Side-chain recognition between a minibinder and a head-tail adaptor protein

A tryptophan lies on a strand of the head-tail adaptor protein from Alphaproteobacteria, offering both a broad aromatic face and a hydrogen-bond donor. It belongs to a site, rich in arginine and bordered by loops, against which variants of an 83-residue minibinder are compared here. All structures and effects come from computation, with the variants ranked by scoring their interfaces, and none from experiment.

The target sequence is: MTPPVLKHRLVLETPMSMPDGAGGQTASWAVLGILWGELMPRTGRETTGETGPLSTASYRIMVRAAPPGQSNRPAPGQRLLLGLRRFRILVVTEADTQGRYLSCLSEEEVAS

The starting binder is: SRLDRALNDPKKRTKLLEQLLKSTNAVPEGSEDYKEFVEAIRAGKVIVKPEGGYYQLRVENVPPFEINLTFSEEDLIEALEKL

Predicted complex (target, then binder):
């Protein structure tokens, strides 16, 4: 495959629960690291719809692979931030036969 | 191995790691992250840790949630061949 152009600086975050001071839990996010990636909309033509949750919010995000078990390896349920844009990771697959890149199928958070 | 010798020789290690960044496009040339890594390589402050068939590059004394660059052994061999 042609190597991706990893020009976007992304922050990888994982969800965590924190005590709320009242005996309950609140959701929050912890930073795992910085990754450089390439964002590719899954369909450009479908972005013209008012609401197309899969077609207007879906991205394939390419990053360099890290070994399984490393904190800088993206996983489903985590998210990638590009500035204020937030991408929930749904599926992570190997993008190449030599294990150099990962493909993160992601959905961008949109207002309901 | 030839890779092991290059990683253990400070001058060859510096050339190898700079070539690795250039040839893999792992961090965009011109970014502040690229400049920071190159300065760390030249100062001898980059740690190279083999793990799970990959090589992790970290800047010494930087928290682990900062930039960690990961390369395959083949990435390193290809960079070495270009020296």
């Amino acid at each position: 495959m042609t190597p991706p152009v990893l020009k976007h600086r992304l922050v990888l975050e994982t969800p965590m629960s924190m005590p709320d001071g009242a005996g309950g839990q609140t959701a929050s996010w912890a930073v795992l690291g910085i990754l450089w990636g390439e964002l590719m909309p899954r369909t450009g033509r479908e972005t013209t719809g008012e609401t197309g949750p899969l077609s207007t919010a879906s991205y394939r995000i390419m990053v360099r692979a890290a070994p399984p078990g490393q904190s800088n390896r993206p996983a489903p349920g985590q998210r990638l931030l590009l500035g204020l844009r937030r991408f929930r990771i749904l599926v992570v697959t190997e993008a190449d036969t030599q294990g150099r890149y990962l493909s993160c199928l992601s959905e961008e958070e949109v207002a309901s | 191995s030839r890779l092991d010798r290059a990683l253990n020789d400070p001058k060859k290690r510096t050339k190898l790691l700079e070539q690795l960044l250039k040839s893999t496009n792992a961090v965009p040339e011109g970014s502040e992250d690229y400049k920071e890594f190159v300065e760390a390589i030249r100062a001898g402050k980059v740690i190279v840790k083999p793990e799970g068939g990959y090589y992790q590059l970290r800047v010494e004394n930087v928290p682990p949630f900062e930039i960690n660059l990961t390369f395959s052994e083949e990435d390193l061999i290809e960079a070495l061949e270009k020296l």

In the starting model, binder Val27, Pro28, Ser31 and Asp33 gather around the target's tryptophan, Trp36. Binder Tyr54 and Thr70 rest on the target loop carrying Ala66 and Pro67, and binder Phe71 lies against target Arg64. A binder helix presents Glu74, Asp75 and Glu78 to target Arg100. Each step makes substitutions in the parent, the best binder so far, and is judged against it.

The first step combines F65H and E74R, and the variant is level with the parent by the score. His65 rests on target Val31, which the phenylalanine only grazed. Arg74 lies against target Gln98 and Arg100 but replaces a salt bridge with like charges in proximity, and binder Asp33 loses its hydrogen bond to target Trp36. Added packing may offset the polar losses. Neither substitution is retained.

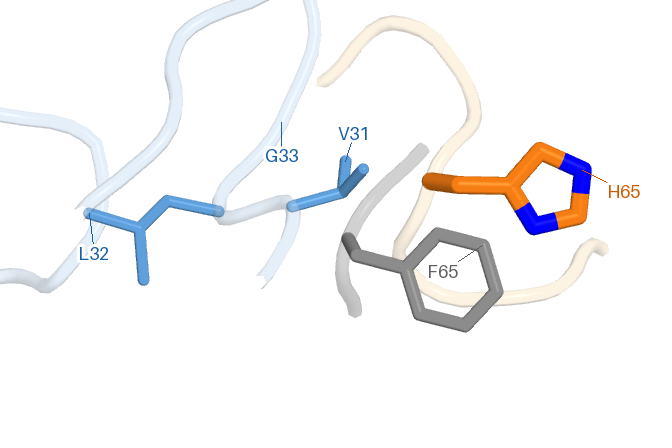
F65H is shown near target Val31, Leu32 and Gly33, with the old side chain gray, the new one orange and the target's residues blue. Throughout, dashed lines are the polar contacts of just the one model drawn; some don't hold up in repeat predictions, and the text doesn't count them.

With N25L and T70N, the binder underperforms greatly in silico. In the parent, Asn25 only brushes target Pro4 and Leu6, while Thr70 sits on target Ala66 and hydrogen-bonds to target Asn72. The variant cannot be placed reliably, and the loss cannot be assigned to either substitution.

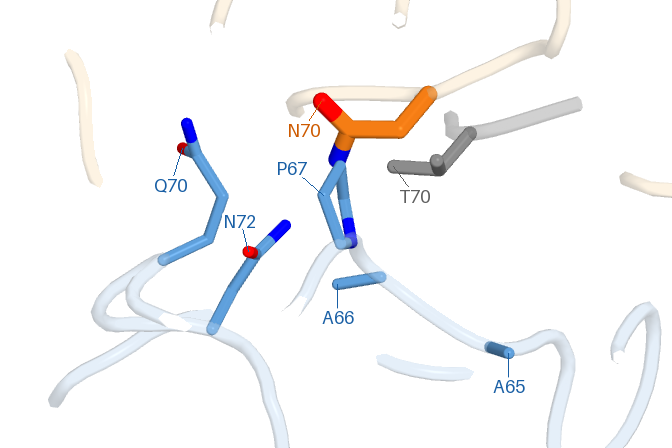
T70N is shown with target Ala65, Ala66, Pro67, Gln70 and Asn72.

T70F, made alone, outperforms the parent in silico. This strand position gives up its hydrogen bond to target Asn72, but the ring extends its packing from target Ala66 to Pro67 and Gln70. Proline makes a good partner for an aromatic face, and the broader contact probably repays the lost bond. This variant becomes the parent.

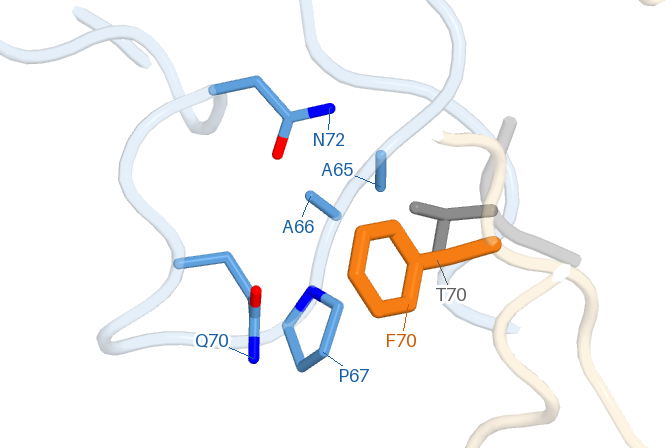
T70F is shown beside target Ala66, Pro67, Gln70 and Asn72.

At the same position, F70I is predicted to be severely damaging. No dependable complex emerges to replace the one in which the ring covers target Ala66, Pro67 and Gln70. Since isoleucine is also nonpolar, hydrophobicity alone seems insufficient here.

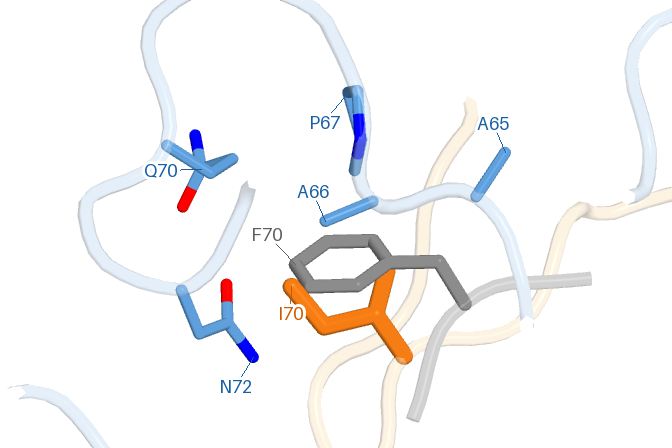
F70I is shown at the target loop bearing Ala66, Pro67 and Gln70.

The substitution N25F is far inferior by the score. The new ring reaches target Pro3, whereas the asparagine made only glancing contact with target Leu6. The added contact does not explain the loss, though the binder's loop may accommodate asparagine more readily than a bulky nonpolar group.

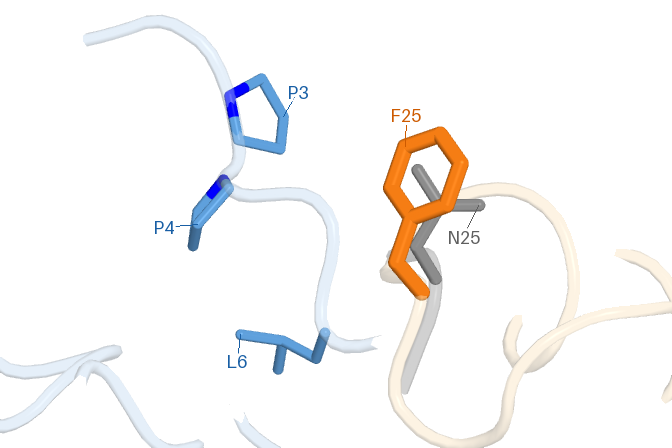
N25F is shown with target Pro3, Pro4 and Leu6.

The next step pairs F70W with D75W and underperforms by a wide margin in silico. Trp70 keeps the packing on the target loop, and makes hydrogen bonds to target Asn72 and, through its backbone, to target Arg64. Trp75 lies against target Arg100 and Tyr101 but forfeits the salt bridges to Arg64 and Arg100. Losing those ion pairs is a plausible cause, although the two substitutions are not separated.

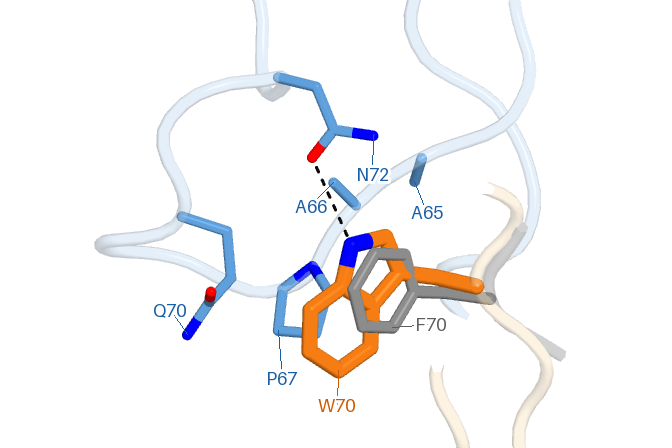
F70W is shown with target Ala66, Pro67, Gln70 and Asn72.

For A26R, the prediction is heavy damage. The parent's alanine sits at the very edge of contact with target Trp36 and Arg64, and the variant has no trustworthy placement. A long cationic side chain could both crowd this spot and repel the target's arginine.

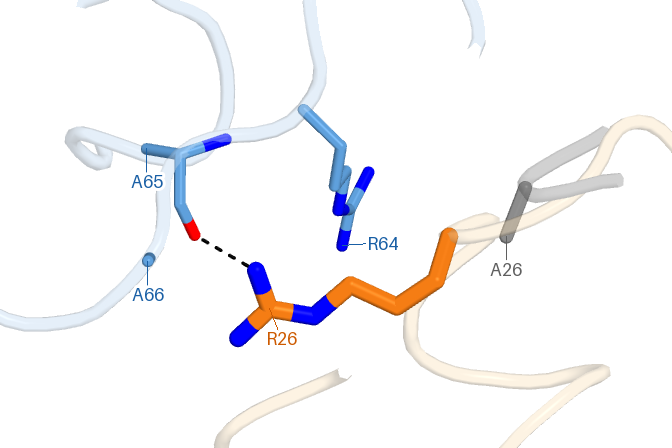
A26R is shown near target Arg64, Ala65 and Ala66.

Together, V27N and F70V are greatly inferior by the score. One puts a polar amide where valine lay on target Trp36, and the other removes the ring from target Pro67. Either could cost nonpolar contact, but the modelled complex is too uncertain to tell.

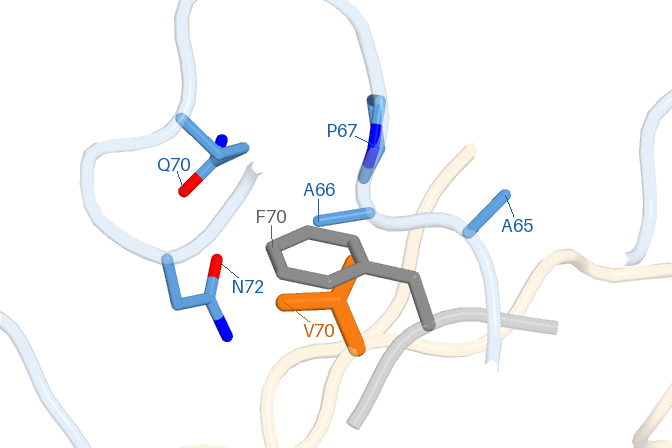
F70V is shown beside target Ala66, Pro67 and Gln70.

The variant bearing A26S and I67V strongly underperforms in silico. Ser26, like the alanine, hardly meets the target. Binder Ile67 rests on target Trp36 in this parent, and the shorter valine holds no lasting contact. Reduced reach may be responsible, though a penalty for the new hydroxyl cannot be excluded.

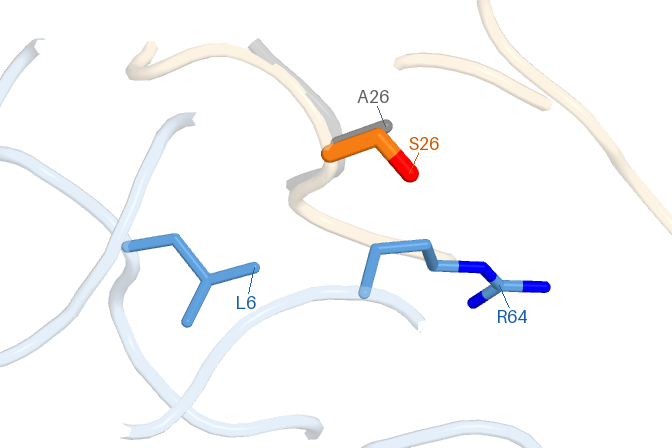
A26S is shown with target Leu6 and Arg64.

Combining Y54W and F71D is predicted to be very damaging. The parent's Tyr54 lies on target Pro67 and hydrogen-bonds to the backbone of target Gly99, while its Phe71 leans on target Arg64. An aspartate might be expected to pair with that arginine, yet no credible binding arrangement appears. The lost hydroxyl, the lost phenyl ring or both may matter.

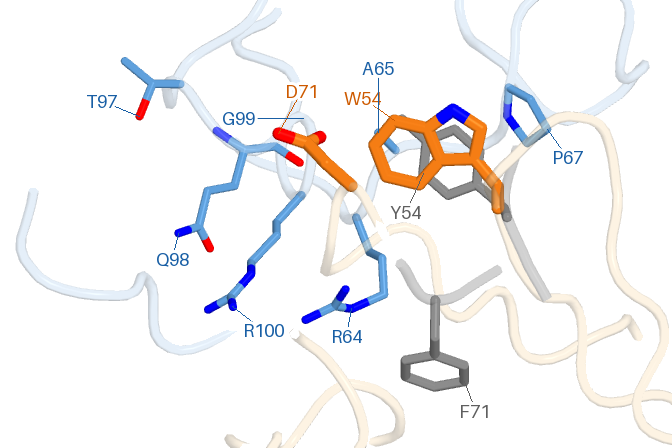
Y54W and F71D are laid onto the parent's pose, near target Arg64, Pro67, Gly99 and Arg100.

When F70S accompanies D75E, the pair is predicted to be tolerated, ranking about even with the parent. Ser70 retains packing only on target Ala66. Glu75 keeps both salt bridges and also lies along target Arg100. Elsewhere, binder Ala26 gains contact with target Arg64, and binder Glu51 packs against target Pro67 and Gln70. These gains may compensate for the missing ring. The parent is unchanged.

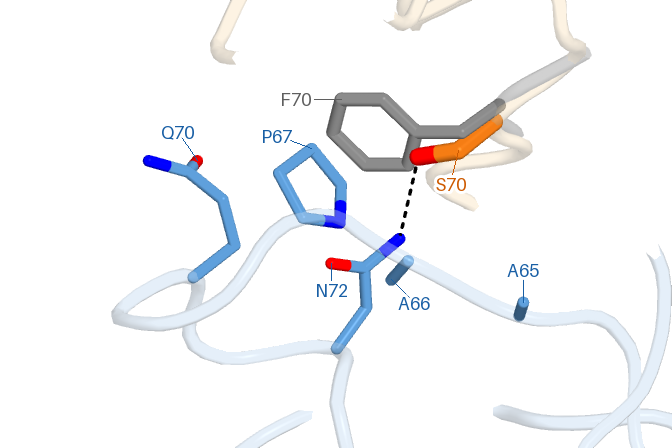
F70S is shown with target Ala66, Pro67 and Gln70.

A step introducing L69W and F71Y is far inferior by the score. In the parent these strand positions meet target Trp36 and Arg64, respectively. Both side chains grow, so crowding is a reasonable guess, but there is no reliable structure in which to check it.

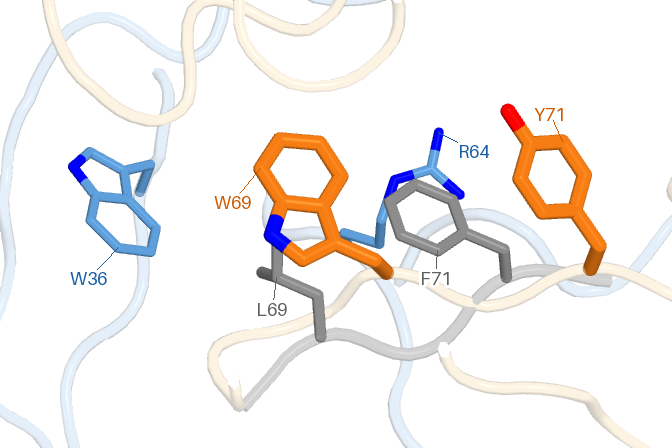
L69W and F71Y are superposed on the parent's pose beside target Trp36 and Arg64.

P28I with N68S underperforms severely in silico. Binder Pro28 had rested on target Lys7 and Trp36, and the backbone of binder Asn68 had bonded to target Asn72. Serine could in principle keep a backbone bond, which casts some suspicion on losing the rigid proline. The variant's position is unresolved, however, and neither substitution is tested alone.

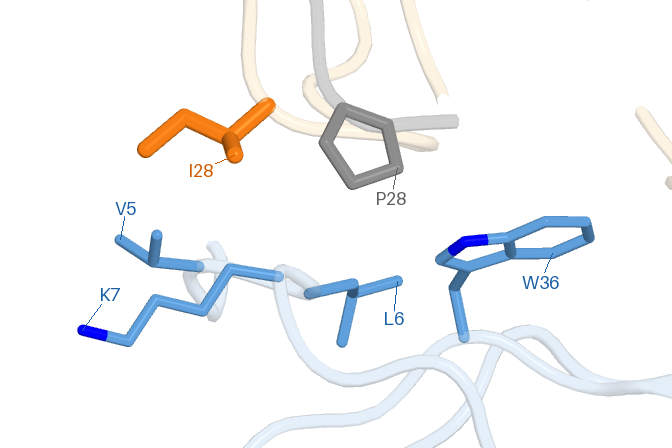
P28I is shown with target Val5, Leu6, Lys7 and Trp36.

On its own, Y54Q is predicted to be highly damaging. Glutamine still touches target Pro67, but the hydrogen bond to the backbone of target Gly99 disappears. Tyrosine probably suits this place because its stiff ring covers the proline while holding a hydroxyl toward a second target loop.

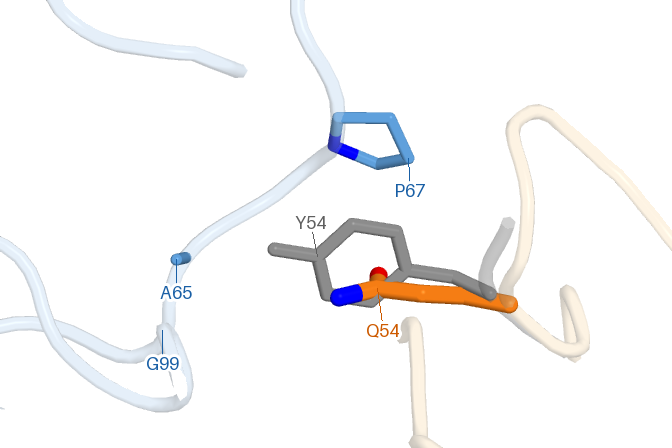
Y54Q is shown with target Ala65, Pro67 and Gly99.

The pair D33E and F70M is greatly inferior by the score. Binder Asp33 forms a salt bridge with target Arg9 and both touches and hydrogen-bonds to target Trp36, an arrangement that an extra methylene could upset. Methionine, meanwhile, lacks the flat face of binder Phe70. Without a dependable model of the variant, both explanations remain open.

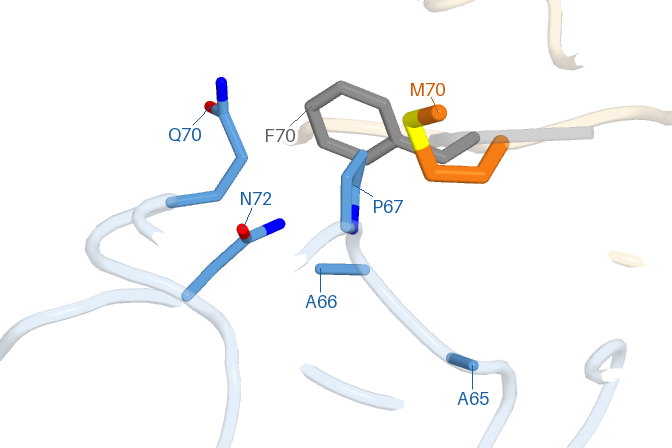
F70M is shown near target Ala66, Pro67 and Gln70.

With E51I and D75E, the binder outperforms its parent in silico. Ile51 drops a hydrogen bond to target Gln70 and only skims that loop. Glu75 preserves the salt bridges to target Arg64 and Arg100 and again adds packing on Arg100, while binder Ile67 gains contact with target Ile34. The longer acid may fit the arginines better, but its share is not isolated. Both substitutions are carried forward.

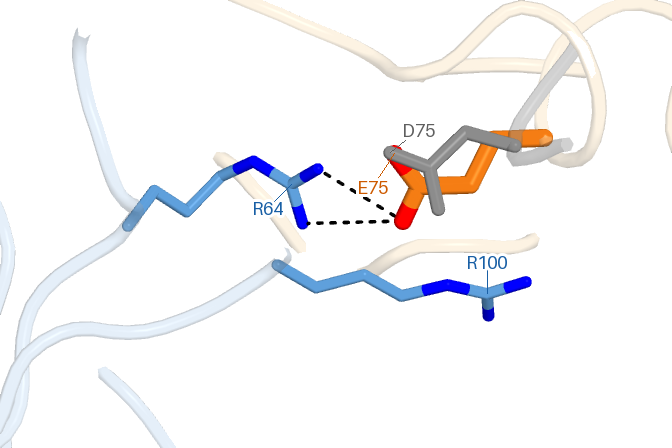
D75E is shown with target Arg64 and Arg100.

F71N and S72E together are inferior by the score. Asn71 keeps little of the ring's contact with target Arg64, and Glu72 finds no steady partner despite the nearby target Arg100. Binder residues 24 to 26 gain contacts with target Pro4 and Arg64, but binder Tyr54 and Asn68 lose their hydrogen bonds to target Gly99 and Asn72. The pattern suggests an unprofitable shift in how the binder sits.

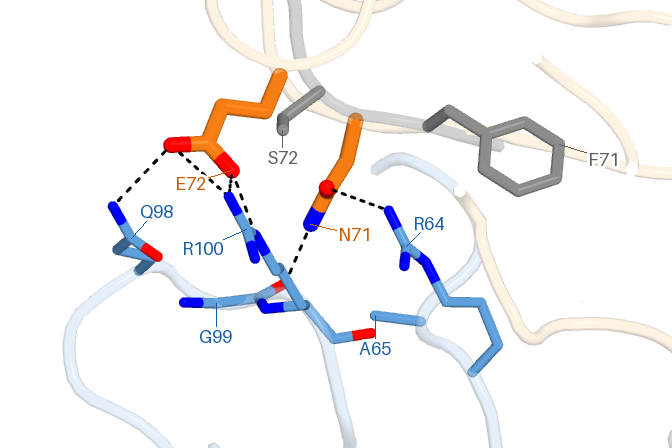
F71N and S72E are shown with target Arg64, Ala65, Gln98, Gly99 and Arg100.

The combination of I51V and S72T is superior by the score. Both new residues stay marginal, Val51 near target Pro67 and Gln70, and Thr72 near target Gln98, Gly99 and Arg100. The benefit may be indirect, since binder Ala26 now meets target Arg64 and binder Tyr54 adds packing on target Ala65 and Gly99. The pair passes into the parent.

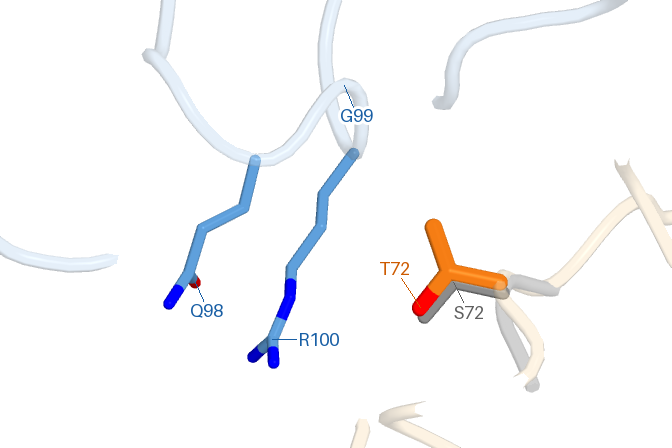
S72T is shown beside target Gln98, Gly99 and Arg100.

Introducing F65R and F70H gives a variant that roughly matches the parent in silico. His70 reproduces the phenylalanine's packing and its backbone hydrogen bond to target Arg64, as another flat ring might. Arg65 loses the contact with target Val31, and binder Ala26 withdraws from target Arg64, while binder Val51 and Gln56 gain contacts with target Gln70. The changes appear to balance, and the parent stands.

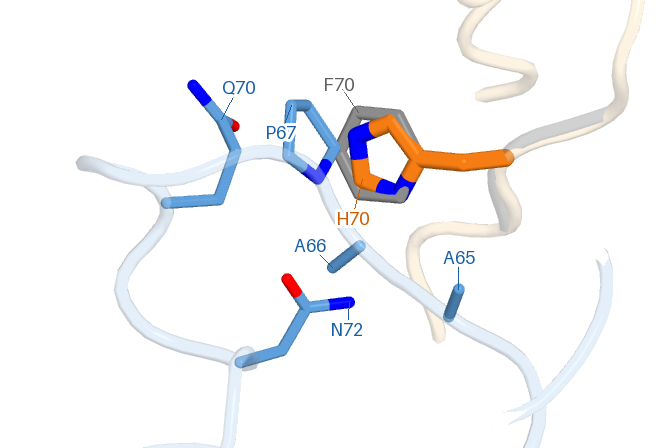
F70H is shown with target Ala66, Pro67 and Gln70.

The best design overall carries E51V, T70F, S72T and D75E relative to the start. It is far superior to the starting binder by the score, and its interface is predicted with confidence.

Its sequence is: SRLDRALNDPKKRTKLLEQLLKSTNAVPEGSEDYKEFVEAIRAGKVIVKPVGGYYQLRVENVPPFEINLFFTEEELIEALEKL

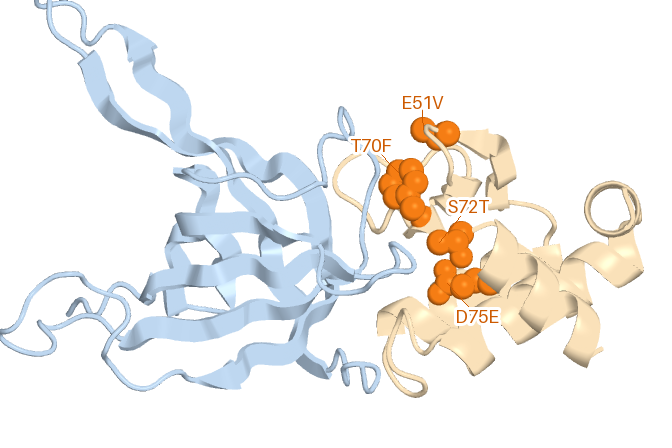
The whole final complex is shown with the target pale blue, the binder pale orange and the side chains that differ from the start as orange spheres.

The predictions favor a binder that surrounds target Trp36 with compact side chains, namely Val27, Pro28 and Ser31, together with an Asp33 that also pairs with target Arg9. Nearby, they favor a small Ala26 against target Arg64 and a nonpolar side chain with the reach of Ile67. Target Arg64 and Arg100 are best met by the ring of binder Phe71 and by acids on the helix, with glutamate at 74, 75 and 78 in the best design, although the charge at 74 can be reversed in one pairing without evident cost.

Over the target's Pro67 loop, the predictions favor tyrosine at binder position 54, for its ring and its bond to target Gly99, and phenylalanine at binder position 70, where histidine and serine are tolerated alongside other substitutions. Binder positions 51 and 65 appear more permissive. The clearest things to avoid in the binder are phenylalanine at 25, arginine at 26, glutamine at 54 and isoleucine at 70. Paired substitutions also argue, less directly, against removing the acid at 75, replacing Phe71 or altering the side chains that enclose the target's tryptophan.